The target is an iron chaperone from Lactobacillaceae, with the sequence: MKKNIEINNYINNLEEVSDQELAKHVRKIFFDNLPDDCEEKISYQMPGYYLNGPVIYFAIAAKHVGIYPTPAGVEAAVDQGLLDGYKYSKGAIQIPKNDPQFDSLIVKIIKLRVAQKIEE

The starting binder is a nanobody (VHH) of 115 residues: EVQLVESGGGLVQTGDSLRLSCAASGSTISKNSAAWFRQAPGKQRELVARVLSSGAAFYADFAKVRFTISRDTAKQTVYLQMSSLRPEDTAVYYCAVFKGATDYWGQGTQVTVSS

This is the structural model for those sequences.
């Protein structure tokens, strides 16, 4: 997957250095788990990932990372019981920055969403 | 499979220092992020510090001044240097390594800080 300088700018504009490092970490998780032909670009003022349409987005908030796998992705994660104890809405999942399962939950959500895109 | 071996816990007095160690099998530490969590009796497990695969560190607010996370990729070991220990630091400290969709946890090492 080709790195897009627009996401570099998003990261560099985060106020806290710790948030910049966390965003780089989440971006690496996305690179390691998304198909190589995904496109990385800014959409809705946040990092977005596309493969013949939207796959997933992330954004850094004050106390959590927002993961936006589309409504279909949230529904699948709920159906698999992945979101028990997490705050979520129709198209958004909140993962606290201090969550004990931070990395693995993000990876599982990505894999669910990629599987959906492949089946389309 | 990742195996994690924690060491360095014990009974200490207020103001003391301790260094916790977490040795990981294989080349796990050089490729993955790792963390220390702690859990006091009756409380939820909480992040102490995290080291990303890049080597950058991330700390909980209570740990920013007194604790340092580091790693030795040659020894595949993650360290937590704890200074100026207080009774409220009394907890079981857990090492964790995050590899893909799988989280690996050590069995924990007890740190007890007497006043």
């Amino acid at each position: 997957m080709k790195k897009n300088i627009e996401i570099n700018n998003y990261i560099n504009n985060l106020e806290e250095v710790s948030d910049q490092e966390l965003a780089k970490h989440v971006r690496k998780i996305f690179f390691d788990n998304l198909p190589d032909d995904c496109e990385e670009k800014i959409s809705y003022q946040m990092p977005g990932y596309y493969l013949n349409g939207p796959v997933i987005y992330f954004a850094i908030a004050a106390k959590h990372v927002g993961i936006y796998p589309t409504p279909a992705g949230v529904e699948a994660a709920v159906d698999q019981g992945l979101l028990d104890g997490y705050k979520y809405s129709k198209g958004a999942i909140q993962i606290p920055k201090n969550d004990p399962q931070f990395d693995s939950l993000i990876v599982k959500i990505i894999k669910l969403r990629v599987a959906q895109k492949i089946e389309e | 499979e990742v195996q994690l071996v924690e060491s360095g816990g014990g009974l200490v007095q207020t103001g003391d220092s301790l260094r916790l160690s977490c040795a990981a099998s294989g080349s796990t530490i050089s490729k993955n992020s790792a963390a220390w969590f702690r859990q006091a009796p009756g409380k939820q497990r909480e992040l102490v510090a995290r080291v990303l695969s890049s080597g950058a560190a991330f700390y909980a607010d209570f740990a920013k001044v007194r604790f340092t996370i580091s790693r030795d990729t040659a020894k595949q070991t993650v360290y937590l240097q704890m200074s100026s220990l207080r009774p409220e630091d009394t907890a079981v400290y857990y090492c964790a390594v995050f590899k893909g969709a799988t989280d690996y946890w050590g069995q924990g090492t007890q740190v007890t800080v007497s006043s």

Residues are numbered sequentially along each chain, without an antibody numbering scheme. The site joins two parts of the target: a helical stretch bearing Ser18, Glu21, Leu22, His25 and Lys28, and a loop from Lys97 to Gln101 that leads into a helix bearing Phe102, Asp103, Ser104, Val107 and Lys108. All structures and changes in binding described here are computed, and none has been confirmed by measurement.

In the starting design, Leu52 and Ala56 of the binder's CDR2 lie against the first stretch. Binder Ser33, Arg50 and Phe98 meet target Asp103 through a hydrogen bond, a salt bridge and packing, respectively. In CDR3, Ala101 rests on target Val107 and Lys108, and the binder's own Asp103 hydrogen-bonds to target Ser104. The framework covers the target loop, with Leu47 on Asn98 and both Phe37 and Trp105 on Pro100. Each trial alters the best design so far, called the parent sequence.

## Trial 1: Positions 58 and 102

If binder Phe58 is swapped to Tyr and Thr102 to Asp, predicted binding goes up. Phe58, in CDR2, only grazes target Ser18 and Lys97, whereas tyrosine settles against Ser18. Position 102, in CDR3, remains at the fringe of target Ser104. The added hydroxyl may suit the polar surface around Ser18, but neither swap is tested alone. Both are carried forward.

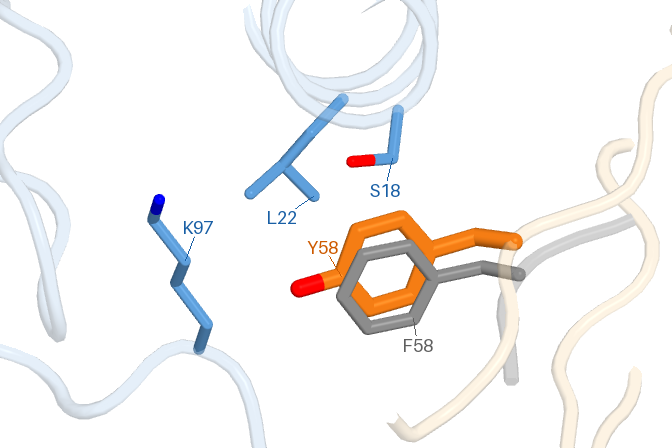
Phe58 to Tyr beside target Ser18, Leu22 and Lys97, with the old side chain in gray, the new one in orange and target residues in blue. Dashes in these pictures mark polar contacts in a single prediction; some don't hold up in repeat predictions, and the text doesn't count them.

## Trial 2: Position 52

Leu52 to Ile in the binder, compared with the parent sequence, produces much looser predicted binding. Leucine spans target Glu21 and His25, while isoleucine keeps only the His25 contact. The two are equal in size and similarly hydrophobic, so shape is the likely cause: branching next to the backbone seems to draw the side chain away from Glu21. Leu52 stays.

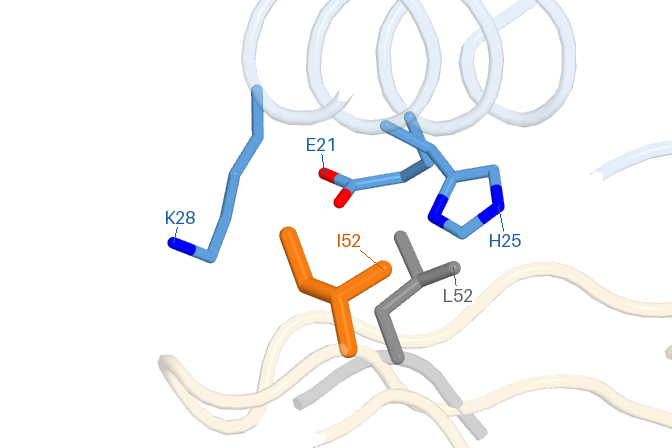
Leu52 to Ile, with target Glu21, His25 and Lys28.

## Trial 3: Position 58

The predicted effect of binder Tyr58 to Gln on binding is strongly favorable. Where tyrosine leans on target Ser18, glutamine hydrogen-bonds to that residue's backbone and lies against target Leu22. A slim, flexible chain can plausibly place its amide where a rigid ring cannot place a hydroxyl.

Other contacts shift too. Binder Ser33 gains a hydrogen bond to target His25, and binder Arg50 trades its salt bridge with target Asp103 for a hydrogen bond to the backbone of target Lys97. The benefit may therefore be spread across the interface. Gln58 joins Asp102 in the parent sequence.

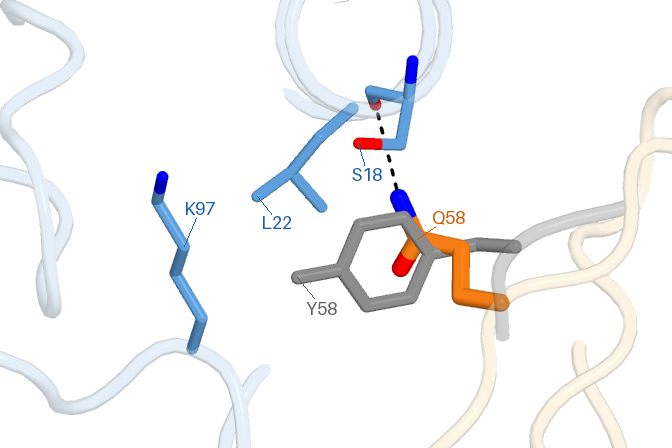
Tyr58 to Gln, with target Ser18, Leu22 and Lys97.

## Trial 4: Positions 53 and 56

If binder Ser53 is swapped to Pro and Ala56 to Val, predicted binding falls sharply. Both lie in CDR2. Serine only skims target His25 and Lys28, while proline presses on His25, and position 56 touches target Glu21 before and after. The contacts do not explain the loss, though two bulkier, more constrained residues could strain the loop. Neither is kept.

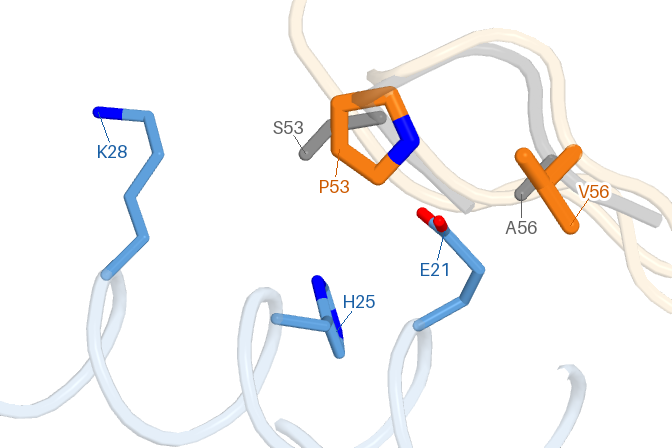
Ser53 to Pro and Ala56 to Val, with target Glu21, His25 and Lys28.

## Trial 5: Position 56

Binder Ala56 to Val alone gives looser predicted binding than the parent sequence. Valine sits on target Glu21 just as alanine does, so its extra methyl groups find no new partner and may crowd a charged side chain that prefers water. The loss is smaller than in trial 4, suggesting that proline adds a cost in that pairing. Ala56 is retained.

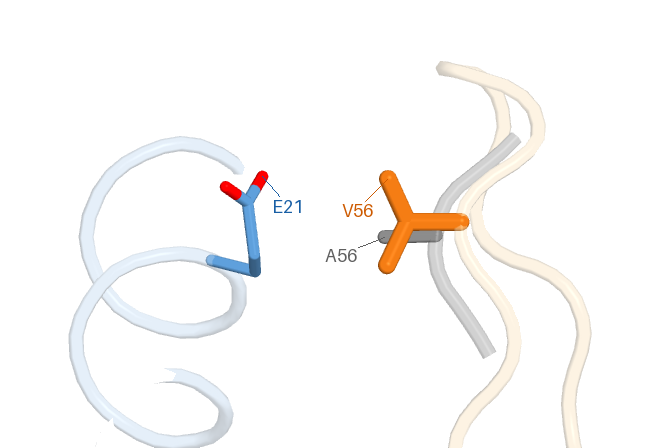
Ala56 to Val beside target Glu21.

## Trial 6: Positions 58 and 101

The computed effect of binder Gln58 to Arg with Ala101 to Phe is strongly detrimental. The variant cannot be placed reliably on the target, so its contacts are unknown. Arginine may fail to reproduce glutamine's fit at target Ser18 and Leu22, and phenylalanine may be too large for alanine's place against target Val107 and Lys108. Either could be responsible, and both are discarded.

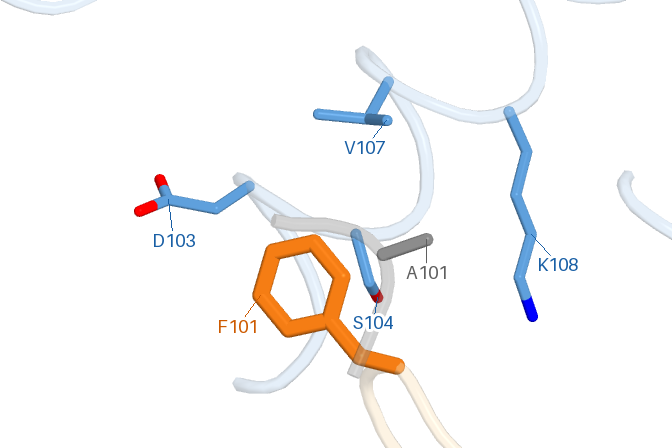
Ala101 to Phe, with target Asp103, Ser104, Val107 and Lys108.

## Trial 7: Positions 53 and 58

If binder Ser53 is swapped to Pro and Gln58 to Tyr, modelled binding drops steeply. Proline again meets target His25. Tyrosine returns to resting on target Ser18, without the backbone hydrogen bond or the contact with target Leu22. Because this undoes the large gain of trial 3, position 58 could account for the drop by itself. The parent sequence stands.

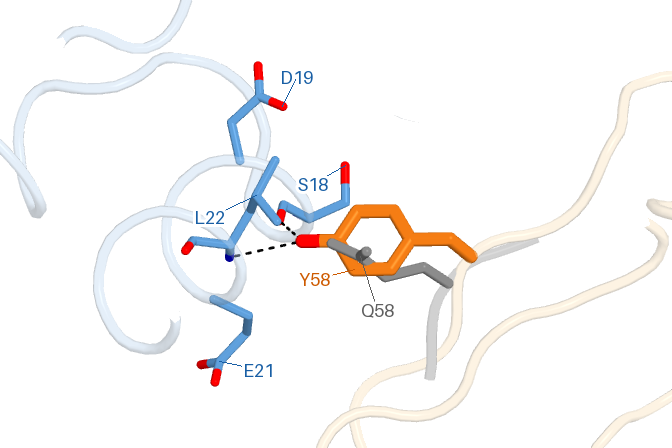
Gln58 to Tyr, with target Ser18, Asp19, Glu21 and Leu22.

## Trial 8: Positions 56 and 58

Binder Ala56 to Val with Gln58 to Tyr produces far looser predicted binding than the parent sequence. No dependable model of the complex emerges, but the result agrees with the single swaps: valine fares worse than alanine beside target Glu21, and tyrosine much worse than glutamine beside target Ser18. The pair is dropped.

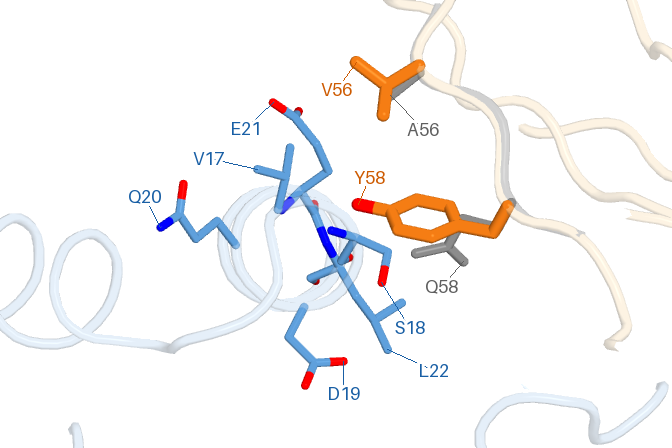
Gln58 to Tyr and Ala56 to Val laid onto the earlier design's pose, with target residues Val17 to Leu22.

## Trial 9: Positions 58 and 103

The predicted effect of binder Gln58 to Phe with Asp103 to Ile is a large loss of binding. Each swap removes a hydrogen-bonding side chain, one directed at the backbone of target Ser18 and the other, from CDR3, at target Ser104. Hydrocarbon replacements can supply neither bond, which is a plausible cause, although the variant's placement is too uncertain to show its contacts. Neither swap is adopted.

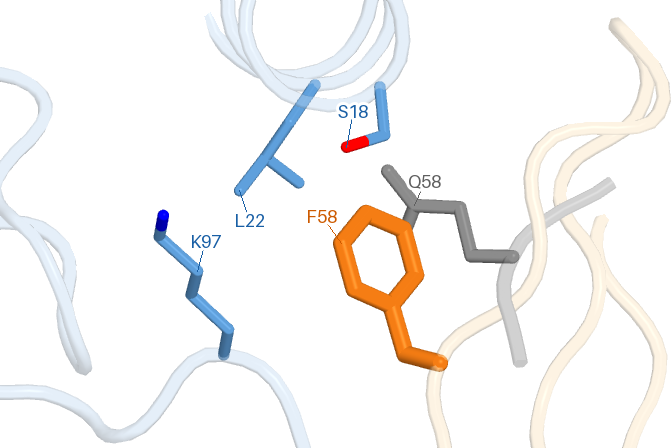
Gln58 to Phe, with target Ser18, Leu22 and Lys97.

## Trial 10: Positions 52 and 58

If binder Leu52 is swapped to Phe and Gln58 to His, predicted binding goes down. Phenylalanine keeps leucine's contacts with target Glu21 and His25 and also reaches Leu22. Histidine, however, finds no lasting partner, and binder Ser33 loses its bond to target His25. The missing hydrogen bonds probably outweigh any benefit from the ring, whose own effect is not isolated. The parent sequence is unchanged.

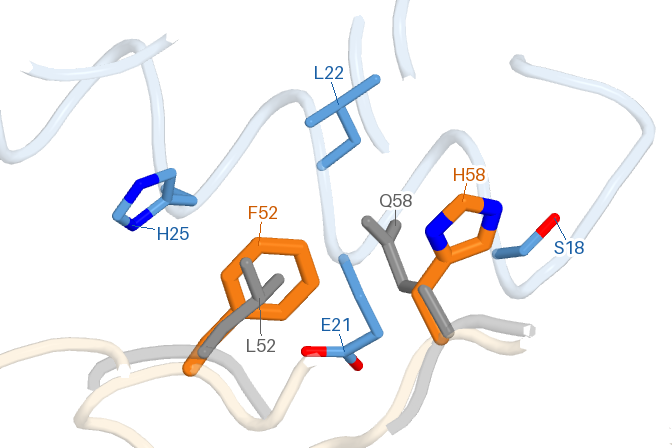
Leu52 to Phe and Gln58 to His, with target Ser18, Glu21, Leu22 and His25.

## Trial 11: Positions 33 and 54

Binder Ser33 to Arg with Ser54 to Arg yields much weaker computed binding than the parent sequence. Ser33, in CDR1, hydrogen-bonds to both target His25 and Asp103, while Ser54, in CDR2, only brushes target Glu21. The variant has no trustworthy bound structure. A long arginine may not fit where serine links the two helices, and added positive charge may be unwelcome near target Lys24 and Lys28. Both serines remain.

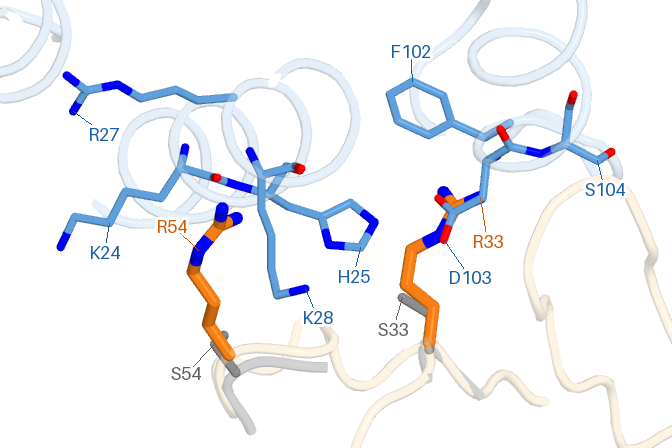
Ser33 to Arg and Ser54 to Arg laid onto the earlier design's pose, with target residues including Lys24, His25, Lys28 and Asp103.

## Trial 12: Position 103

The effect of binder Asp103 to Ile alone is predicted to be severely detrimental. Isoleucine lies against target Gln101 and Ser104, but its side chain cannot form aspartate's hydrogen bond to Ser104. Nearby, binder Trp105 loses its hold on target Pro100. Hydrophobic contact with two polar residues appears to be poor compensation, and the swap is set aside.

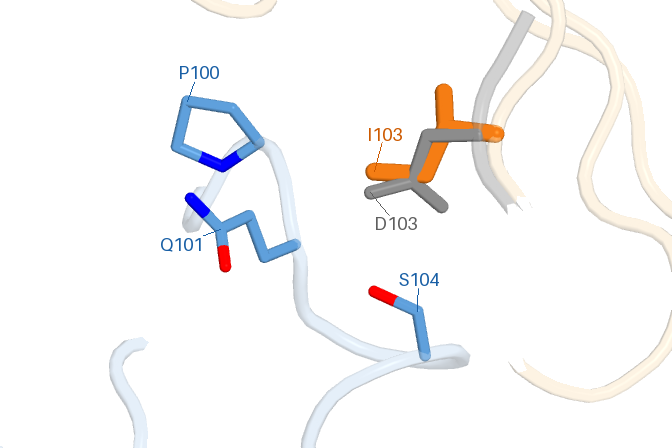
Binder Asp103 to Ile, with target Pro100, Gln101 and Ser104.

## Trial 13: Position 53

If binder Ser53 is swapped to Gly, predicted binding stays about the same. Serine makes only glancing contact with target His25 and Lys28, and glycine remains just within reach of His25. The hydroxyl therefore seems to contribute little. With no clear gain, the parent sequence keeps serine.

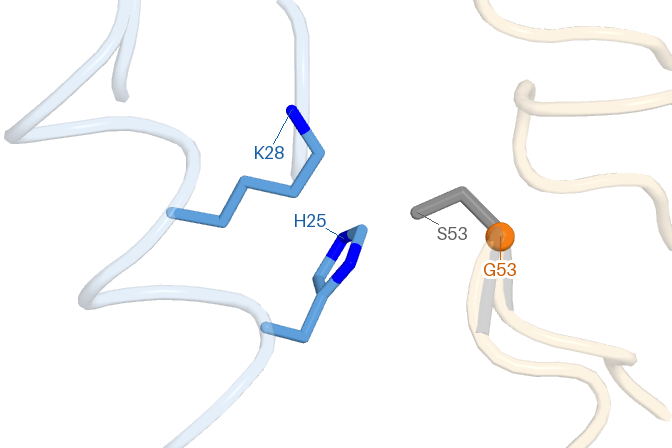
Ser53 to Gly, with target His25 and Lys28.

## Trial 14: Positions 50 and 103

Binder Arg50 to Tyr with Asp103 to Met, compared with the parent sequence, produces far looser modelled binding. The original side chains hydrogen-bond to the target at the Lys97 backbone and at Ser104, and the new ones cannot be located with confidence. Trial 12 suggests that a nonpolar residue at binder position 103 could suffice for the loss, leaving the role of tyrosine open. Neither is carried forward.

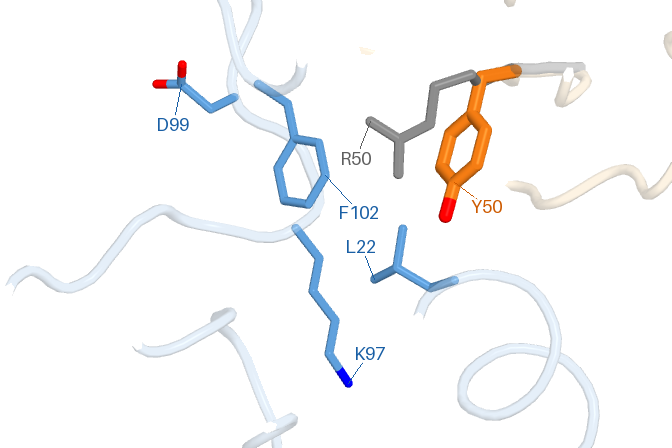
Arg50 to Tyr laid onto the earlier design's pose, with target Leu22, Lys97, Asp99 and Phe102.

## Trial 15: Position 53

The predicted effect of binder Ser53 to Pro alone is roughly neutral. Proline makes fuller contact with target His25 than serine does, to no evident advantage, and is not adopted. This points to Tyr58 as the main liability in trial 7. It also suggests that proline's apparent cost in trial 4 depends on having valine in the same loop.

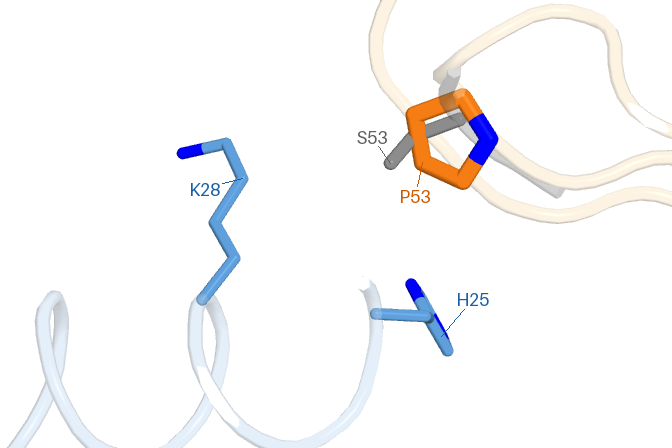
Ser53 to Pro, with target His25 and Lys28.

## Trial 16: Position 31

If binder Lys31 is swapped to Gly, binding is expected to stay about level. Neither residue at this CDR1 position makes persistent contact with the target, which probably explains why removing a long, charged side chain matters so little. Lys31 is left in place.

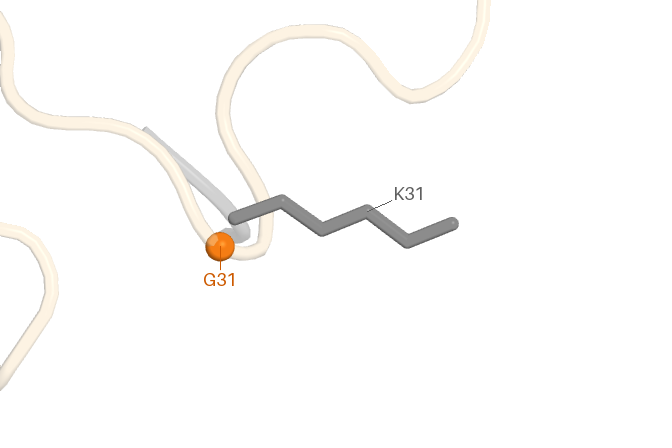
Lys31 to Gly, with no target residue near enough to be drawn.

## Trial 17: Positions 50 and 54

Binder Arg50 to Gly with Ser54 to Glu gives much looser predicted binding than the parent sequence. Glycine removes the side chain that reaches the backbone of target Lys97, and glutamate puts a negative charge at a position bordering target Glu21. Both are plausible costs, but the bound arrangement is uncertain and their shares cannot be separated. The pair is rejected.

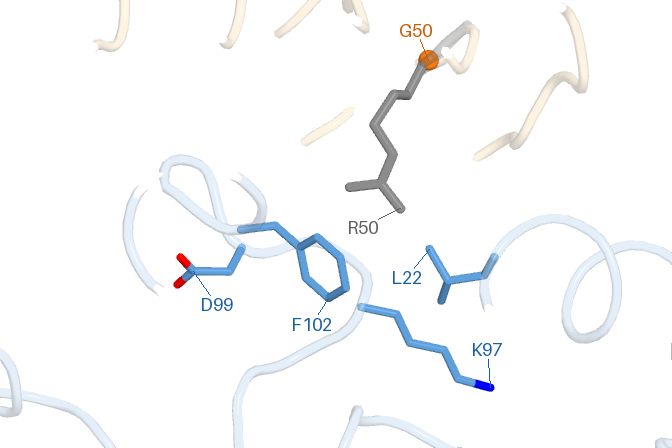
Arg50 to Gly laid onto the earlier design's pose, with target Leu22, Lys97, Asp99 and Phe102.

## Trial 18: Position 54

The predicted effect of binder Ser54 to Asp on binding is strongly detrimental. Serine scarcely engages target Glu21, but aspartate brings its own negative charge close to that carboxylate. The bond from binder Ser33 to target His25 also disappears, perhaps because repulsion shifts the loops. A position with little contact can thus still be sensitive to charge. Ser54 is kept.

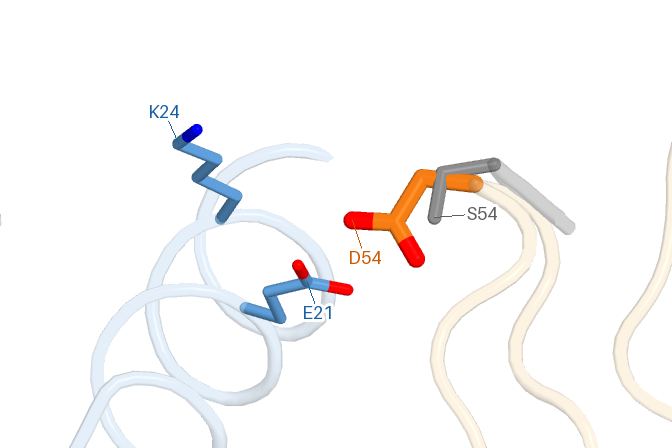
Ser54 to Asp, with target Glu21 and Lys24.

## The resulting design

The best design overall is the one from trial 3: EVQLVESGGGLVQTGDSLRLSCAASGSTISKNSAAWFRQAPGKQRELVARVLSSGAAQYADFAKVRFTISRDTAKQTVYLQMSSLRPEDTAVYYCAVFKGADDYWGQGTQVTVSS

It differs from the start by Phe58 to Gln and Thr102 to Asp. Its predicted binding is much stronger, and its interface is modelled with confidence. Only the glutamine has support from a single swap, so the contribution of Asp102 is unknown.

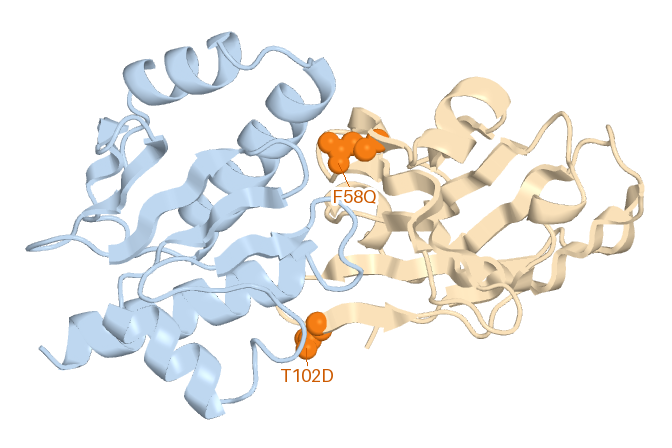
The whole final complex, with the target in pale blue, the binder in pale orange and the side chains that differ from the start as orange spheres.

Against this target, the predictions favor well-placed hydrogen bonds supported by close packing. The clearest preferences in the binder are glutamine at 58, reaching the target's Ser18 backbone and Leu22; aspartate at 103, bonding to target Ser104; leucine at 52, spanning target Glu21 and His25; and a small alanine at 56. The favored model also retains binder Ser33 between target His25 and Asp103, Arg50 at the target's Lys97 backbone, and Ala101 against target Val107 and Lys108, though these are varied only in pairs. Binder Phe37, Leu47, Phe98 and Trp105 supply packing that no swap tests directly.

Binder positions 31 and 53 tolerate the single swaps tried. The predictions disfavor aromatic rings in place of Gln58, branching next to the backbone at 52 or 56, a hydrophobic side chain at binder position 103, and negative charge at 54 beside target Glu21.